# Shaping a nanobody against an ArsR-type helix-turn-helix protein

The surface this nanobody covered ran from a helical patch of aromatic and charged side chains to a neighbouring pair of strands and the loop between them. It belongs to an HTH arsR-type domain-containing protein from unclassified Candidatus Saccharibacteria, and the sequence may be just one domain of that protein.

Target sequence: MMNVRQVEKIVKGFANRRRIQILMIIENNPGITLYEIAQKAKIRFRNASEHTRKLAEAELIVKKYKAQTVEHRLTDRGRKALKFCRIIE

Starting nanobody (VHH, 115 residues): QVQLQESGGGLVQPGGSLRLSCAASGSISSALETGWYRQPPGKQREWVATIFDDGSTDYADSVKGRFAISRDNAKNTVYLQMNDLKPEDTAVYYCNAIWRGGASWGQGTQVTVSS

A model of the two together, with the target as the first chain:
Amino acid sequence: MMNVRQVEKIVKGFANRRRIQILMIIENNPGITLYEIAQKAKIRFRNASEHTRKLAEAELIVKKYKAQTVEHRLTDRGRKALKFCRIIE
Amino acid sequence: QVQLQESGGGLVQPGGSLRLSCAASGSISSALETGWYRQPPGKQREWVATIFDDGSTDYADSVKGRFAISRDNAKNTVYLQMNDLKPEDTAVYYCNAIWRGGASWGQGTQVTVSS
Repeated sequence: MMNVRQVEKIVKGFANRRRIQILMIIENNPGITLYEIAQKAKIRFRNASEHTRKLAEAELIVKKYKAQTVEHRLTDRGRKALKFCRIIE
Repeated sequence: QVQLQESGGGLVQPGGSLRLSCAASGSISSALETGWYRQPPGKQREWVATIFDDGSTDYADSVKGRFAISRDNAKNTVYLQMNDLKPEDTAVYYCNAIWRGGASWGQGTQVTVSS
């Protein structure tokens, strides 16, 4: 049986053109930093900061907190979200 | 490498208040963002609040309206005012700063909310 409440949280996490773009950037650049995400997505740093937090809250990405950096990687759920997007485009 | 040191943690009763400080060894004004994270017992580190270089702020939903982040560039210090504290706010609180070349983290300060 589908947990519709959890599905809603996941879908809201990537229902945004910038967050979909960021998922693709992270897919192609595992371990990418926040500043690099902002540069590749051509958005302001604070927008990248906000979007990646929303993606992490939806469990679509993982933030790896290193001593001198914060790295970003897709979860299995994030990979599935991108697959869904490619199916319906 | 800018070093960060948290202070101001402690034991407080539910409904109480604490003010955390994060002192930087260098200029905090060049950071793209500075902020607070927390790690509750047995859980993963979670975001709490951020203040950006332009002074704008953002908060996790669980603390919005109760916590306030601020920055004093002259003192190279970021603050987290925590009001109406709840047992769920019990955690080690970490500050961080992010700039173009990297990030720094503090060592953490314990906040315990308990009767």

Residues are numbered sequentially along each chain, without an antibody numbering scheme. The target's helices presented Y35, F45, R46, S49, E50 and R53, its strands Y65 and V70, and its loop Q68 and T69.

Every structure and every change in binding here came from computation, not experiment. A script chose the edits, all in the nanobody, and each mutant was built on and compared with the incumbent, the best design so far.

## 1. R100M

R100M, in CDR3, reduced predicted binding. The arginine had rested against the target's Y35, where a positive side chain can interact favourably with an aromatic ring. Methionine keeps much of the length but lacks the charge. The mutant had no reliable pose, so that explanation is tentative.

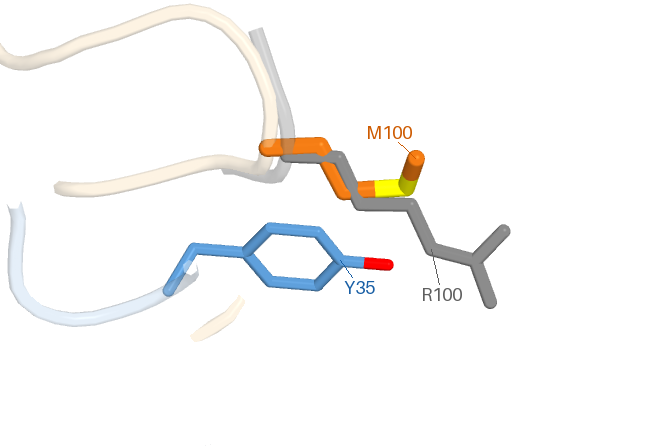
R100M is shown beside target Y35, with the old side chain gray, the new one orange and target residues blue. The close-ups each come from a single predicted structure, whose polar contacts are dashed; only those that persist from model to model count as bonds in the text.

## 2. L32F/G102T

With L32F/G102T, the nanobody was predicted to bind more weakly. L32, in CDR1, had nestled against the target's Y35 and F45, while G102, in CDR3, only grazed Q68. Both edits added bulk, but the model could not place the mutant with confidence, and neither can be singled out.

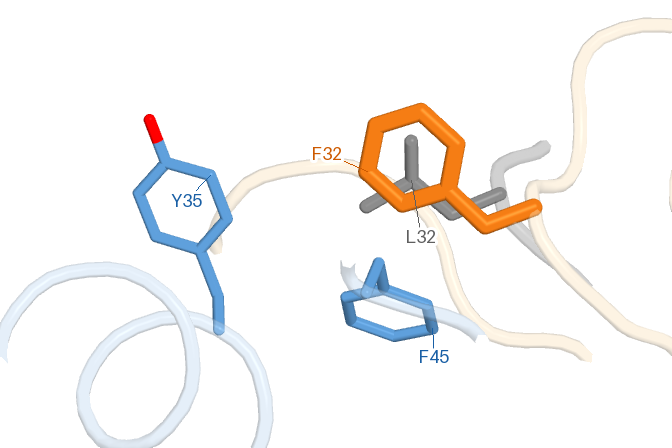
L32F is shown with target Y35 and F45.

## 3. L32I/F52S

L32I/F52S sharply reduced predicted binding. F52, in CDR2, had lain against the target's R46 and S49, a surface that serine is probably too small to cover. Isoleucine, meanwhile, moved the side-chain branch at position 32 closer to the backbone. No dependable pose emerged to separate these effects.

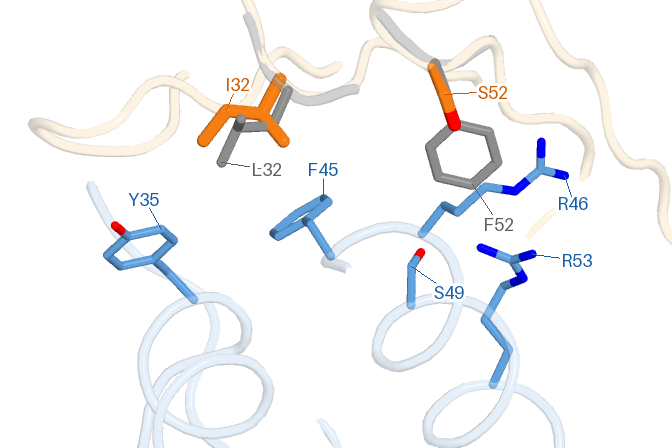
L32I/F52S, laid onto the earlier design's pose, is shown with target Y35, F45, R46, S49 and R53.

## 4. S56W/A103N

S56W/A103N improved predicted binding and became the incumbent. In CDR2, S56 had hydrogen-bonded to the target's R46, and tryptophan packed against that arginine instead. In CDR3, A103 had touched target T69 and made a backbone-to-backbone hydrogen bond with Q68. Asparagine instead bonded to the backbone of K66 and T69 and leaned on V70.

The nanobody's I98 also gained contact with V70, while its L32 lost Y35 and its framework Y37 lost Y65. A broad ring suits an arginine, and an amide suits exposed backbone, so either edit or both could have helped.

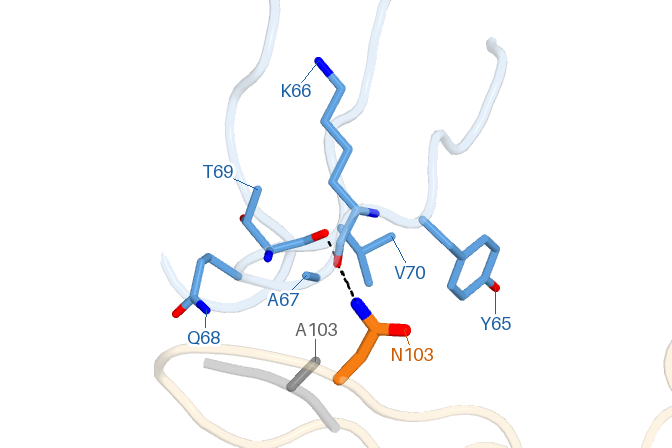
A103N is shown with target residues Y65 through V70.

## 5. L32I/N103I

Predicted binding fell steeply with L32I/N103I. The incumbent's L32 had touched target F45, and its N103 had bonded to the backbone of K66 and T69. An isoleucine side chain cannot form hydrogen bonds, which may have mattered, but the pose was too uncertain to show the new contacts.

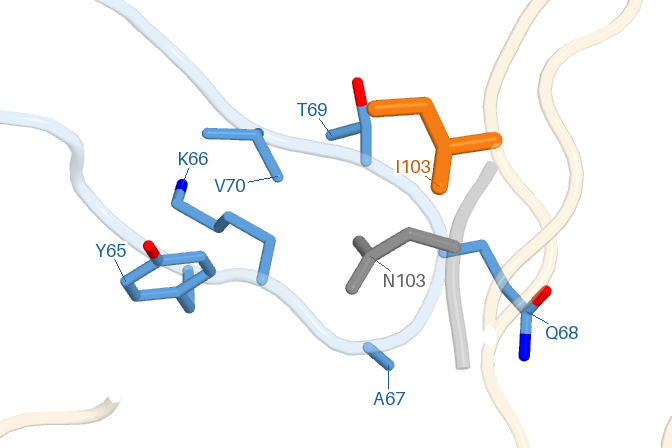
N103I is shown with target residues Y65 through V70.

## 6. L32R/R100G

The L32R/R100G mutant was predicted to bind far more weakly. It put a charge where leucine had met the target's F45 and removed the side chain that had covered Y35. Disturbing the partners of both aromatic residues was plausibly costly, although no trustworthy pose was available to confirm it.

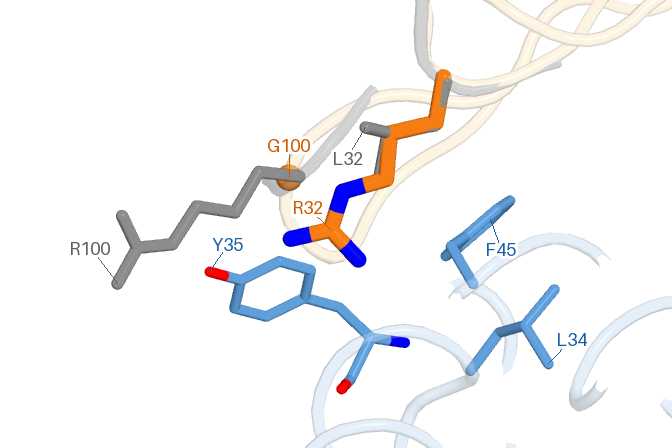
L32R/R100G, laid onto the earlier design's pose, is shown with target L34, Y35 and F45.

## 7. F52Y

F52Y left predicted binding essentially unchanged, and the incumbent stayed. Phenylalanine had packed against the target's F45, R46 and S49. Tyrosine kept R46 and S49, lost F45, and added hydrogen bonds to S49 and R53. The gains and losses may have cancelled, since a new hydrogen bond must also pay for displacing water.

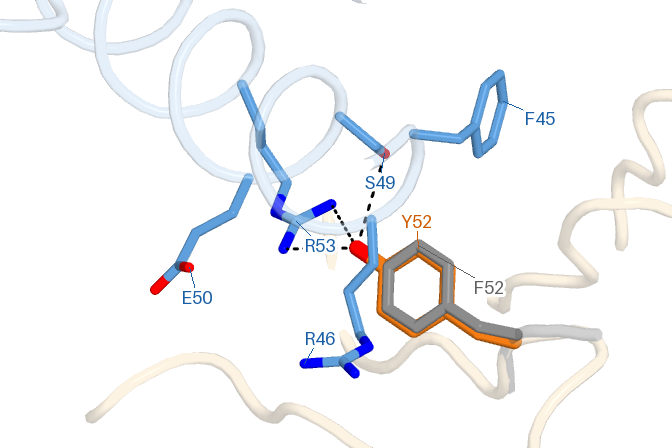
F52Y is shown with target F45, R46, S49, E50 and R53.

## 8. L32Y/R100G

For L32Y/R100G, predicted binding was greatly reduced. Tyrosine at position 32 reached both Y35 and F45 on the target, where leucine had touched only F45. Glycine at position 100, however, made no lasting contact. The added ring evidently did not make up for the arginine removed from Y35.

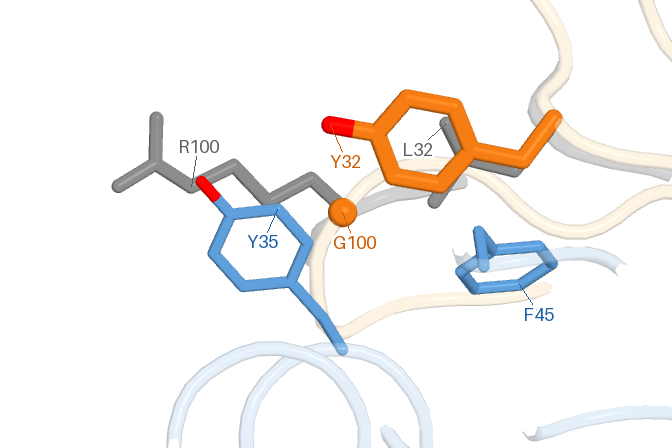
L32Y/R100G is shown with target Y35 and F45.

## 9. N103I

On its own, N103I reduced predicted binding. Isoleucine packed against the target's Q68 and T69 and bonded to Q68 through its backbone, but the asparagine's bonds to K66 and T69 were gone. Both position 103 and the nanobody's I98 lost touch with V70. This suggests that asparagine fitted the loop better, and that L32I contributed to the larger drop in mutant 5.

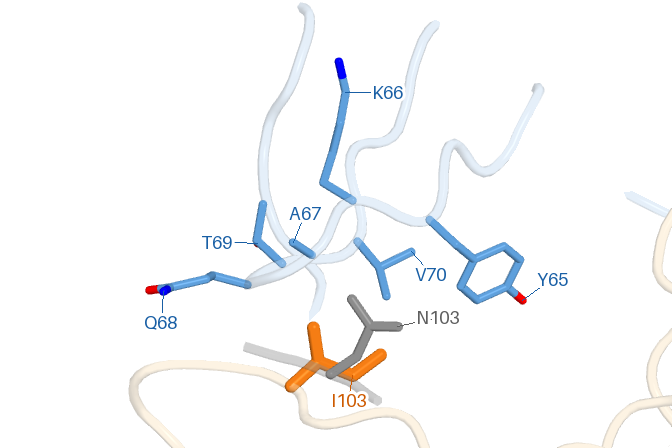
N103I is shown with target residues Y65 through V70.

## 10. L32E/D54R

L32E/D54R was predicted to bind much more weakly. D54, in CDR2, had formed a salt bridge with the target's R46, so arginine there would set like charges together. Glutamate at position 32 would place a charge against the nonpolar F45. Both are plausible liabilities, but the mutant's pose remained unresolved.

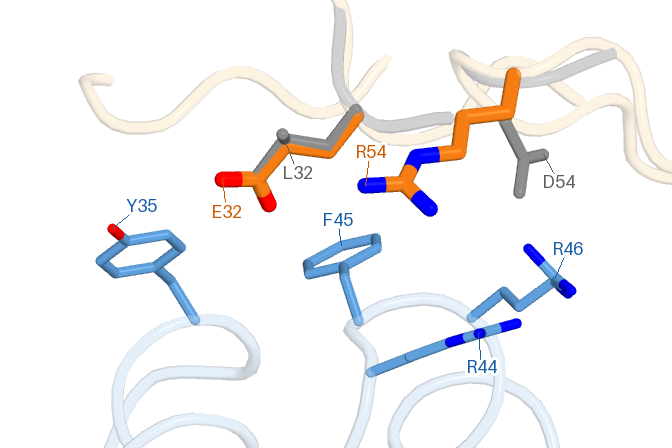
L32E/D54R, laid onto the earlier design's pose, is shown with target Y35, R44, F45 and R46.

## 11. L32Y

L32Y alone reduced predicted binding. Tyrosine kept the leucine's contact with target F45 and added Y35, so the contacts do not explain the loss. The comparison with mutant 8 was more informative: that design also lacked R100 and fared much worse, pointing to a real contribution from the arginine in the model.

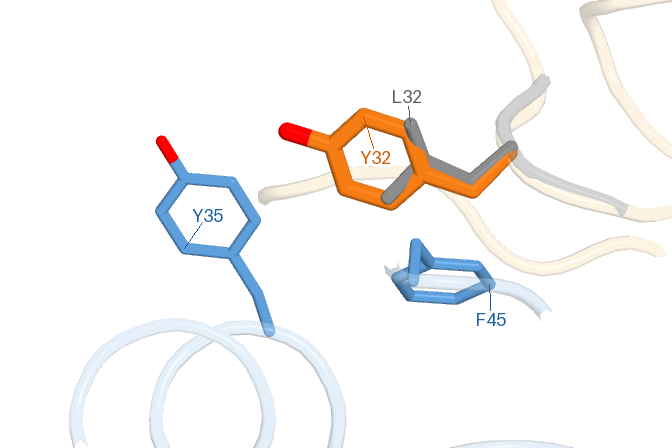
L32Y is shown with target Y35 and F45.

## 12. W56S/N103E

A large drop in predicted binding followed W56S/N103E. Serine recovered its hydrogen bond to the target's R46 at the expense of the tryptophan's packing. Glutamate still touched V70 but lost the backbone bonds to K66 and T69, and the nanobody's I98 left V70. Unlike asparagine, a charged glutamate cannot donate a side-chain hydrogen bond. Either edit could have caused the decline.

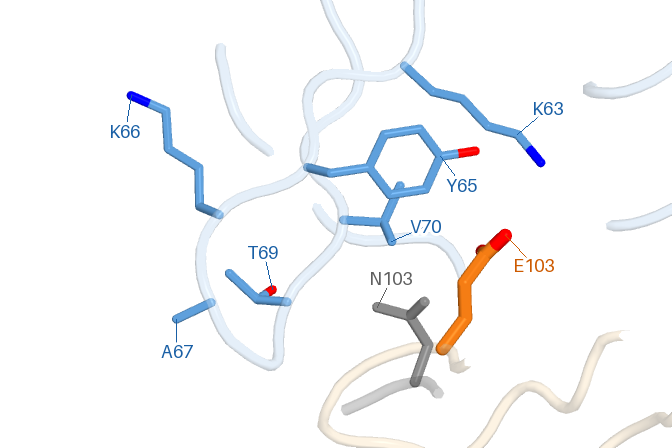
N103E is shown with target K63, Y65, K66, A67, T69 and V70.

## 13. I98T

The I98T mutant, altered in CDR3, was predicted to bind more tightly and became the incumbent. Isoleucine had touched the target's V70, whereas the smaller threonine packed against F45. The nanobody's Q1 regained Q68 and its L32 regained Y35. N103 exchanged its bonds to K66 and T69 for a backbone-to-backbone bond with Q68.

The smaller residue may have let the whole interface settle differently. The bonds that N103 gave up were evidently not indispensable.

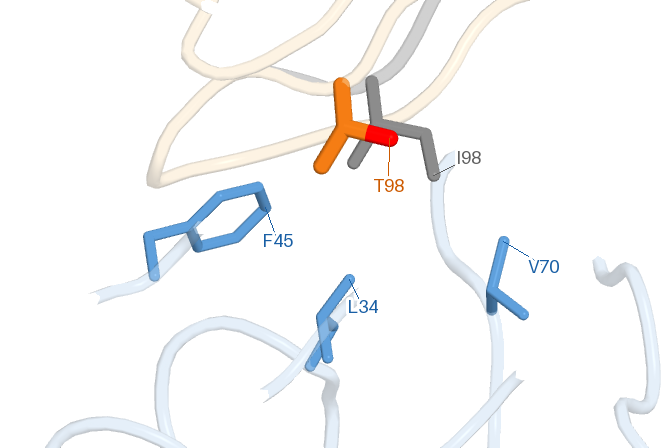
I98T is shown with target L34, F45 and V70.

## 14. F52Y/G102S

Predicted binding improved with F52Y/G102S, and both edits were carried forward. Tyrosine again gave up the target's F45, stayed against R46 and S49, and hydrogen-bonded to S49. Serine at position 102 merely brushed Q68, as glycine had.

F52Y had made little difference before T98 was present. The gain could therefore reflect the new background, an effect of serine on the flexibility of CDR3, or both.

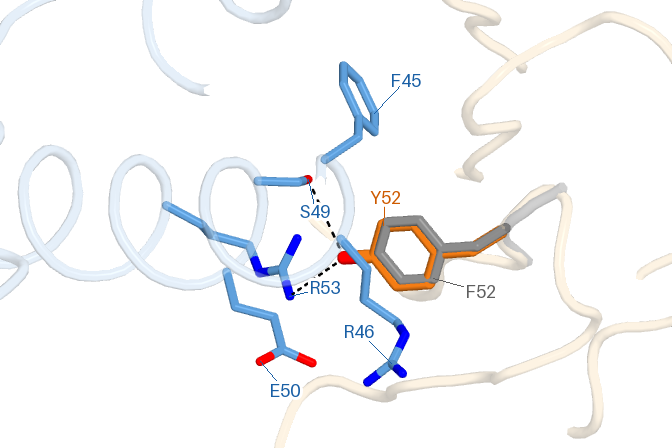
F52Y is shown with target F45, R46, S49, E50 and R53.

## 15. Y52A/S102R

Y52A/S102R markedly reduced predicted binding. Alanine still touched the target's R46 but lost both the packing and the hydrogen bond at S49. Arginine at position 102 remained only marginally in contact with Q68. The nanobody's Y37 regained Y65, while its Q1 lost packing on Q68 and its N103 left V70. Removing the ring is the likelier cause, though it was not tested alone.

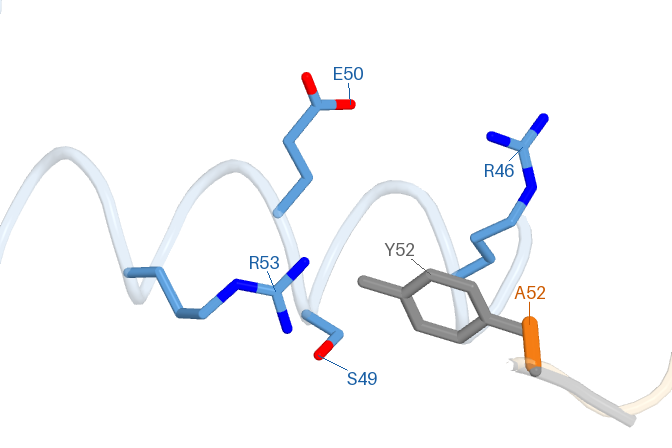
Y52A is shown with target R46, S49, E50 and R53.

## 16. Y52D/G101R

With Y52D/G101R, the nanobody was predicted to bind far more weakly. Aspartate formed a salt bridge with the target's R46 but no longer engaged S49, and the nanobody's D54 gained a salt bridge with R44. In CDR3, G101 had skimmed Q68 and T69, and arginine skimmed only Q68. The new charge pairs apparently could not replace the ring, although G101R may share the blame.

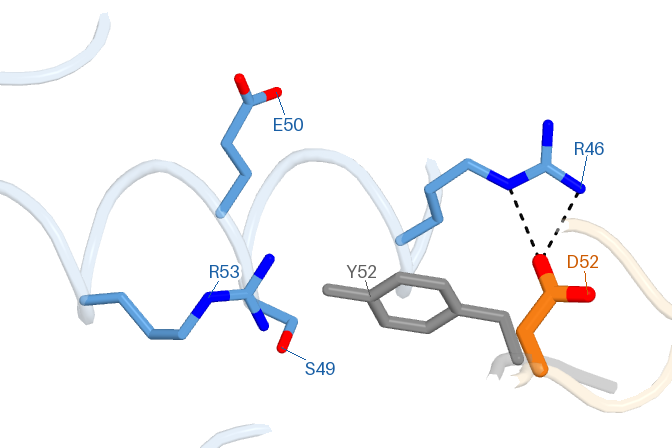
Y52D is shown with target R46, S49, E50 and R53.

## The resulting design and what the target wants

The best design overall was mutant 14, carrying F52Y/S56W/I98T/G102S/A103N. It had a confidently modelled interface and was predicted to bind far more tightly than the starting nanobody.

Final sequence: QVQLQESGGGLVQPGGSLRLSCAASGSISSALETGWYRQPPGKQREWVATIYDDGWTDYADSVKGRFAISRDNAKNTVYLQMNDLKPEDTAVYYCNATWRGSNSWGQGTQVTVSS

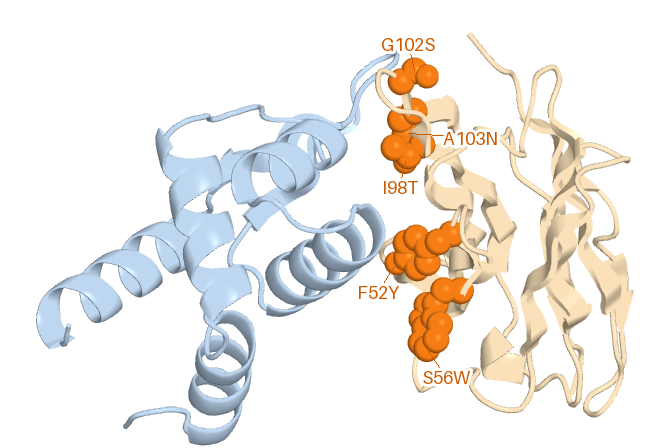
The final complex is shown with the target pale blue, the nanobody pale orange and the side chains that differ from the start as orange spheres.

At the target's Y35 and F45, the predictions favor leucine at binder position 32, threonine over isoleucine at 98, and arginine at 100, which finally both packed against and hydrogen-bonded to Y35. Around target R46 and S49, they favor an aromatic ring at 52, accompanied in the best design by W56 and the D54 salt bridge. Along the target's Q68 to V70, they favor a small amide at 103 over isoleucine.

Several unedited binder residues completed the interface, though their importance was untested. E33 met F45 and S49, W47 packed against R53, and D58 paired with R53 despite lying near the like-charged E50. Q1 engaged Q68, and W105 lay against Y65.

The predictions argue against replacing L32 or stripping the side chain from R100. Less firmly, because these edits came in pairs, they disfavor shrinking position 52, reversing the charge at 54, or putting glutamate at 103. Overall, they favor a binder that combines aromatic cover around R46 and S49, leucine and arginine against the target's rings, and a compact polar residue along its loop.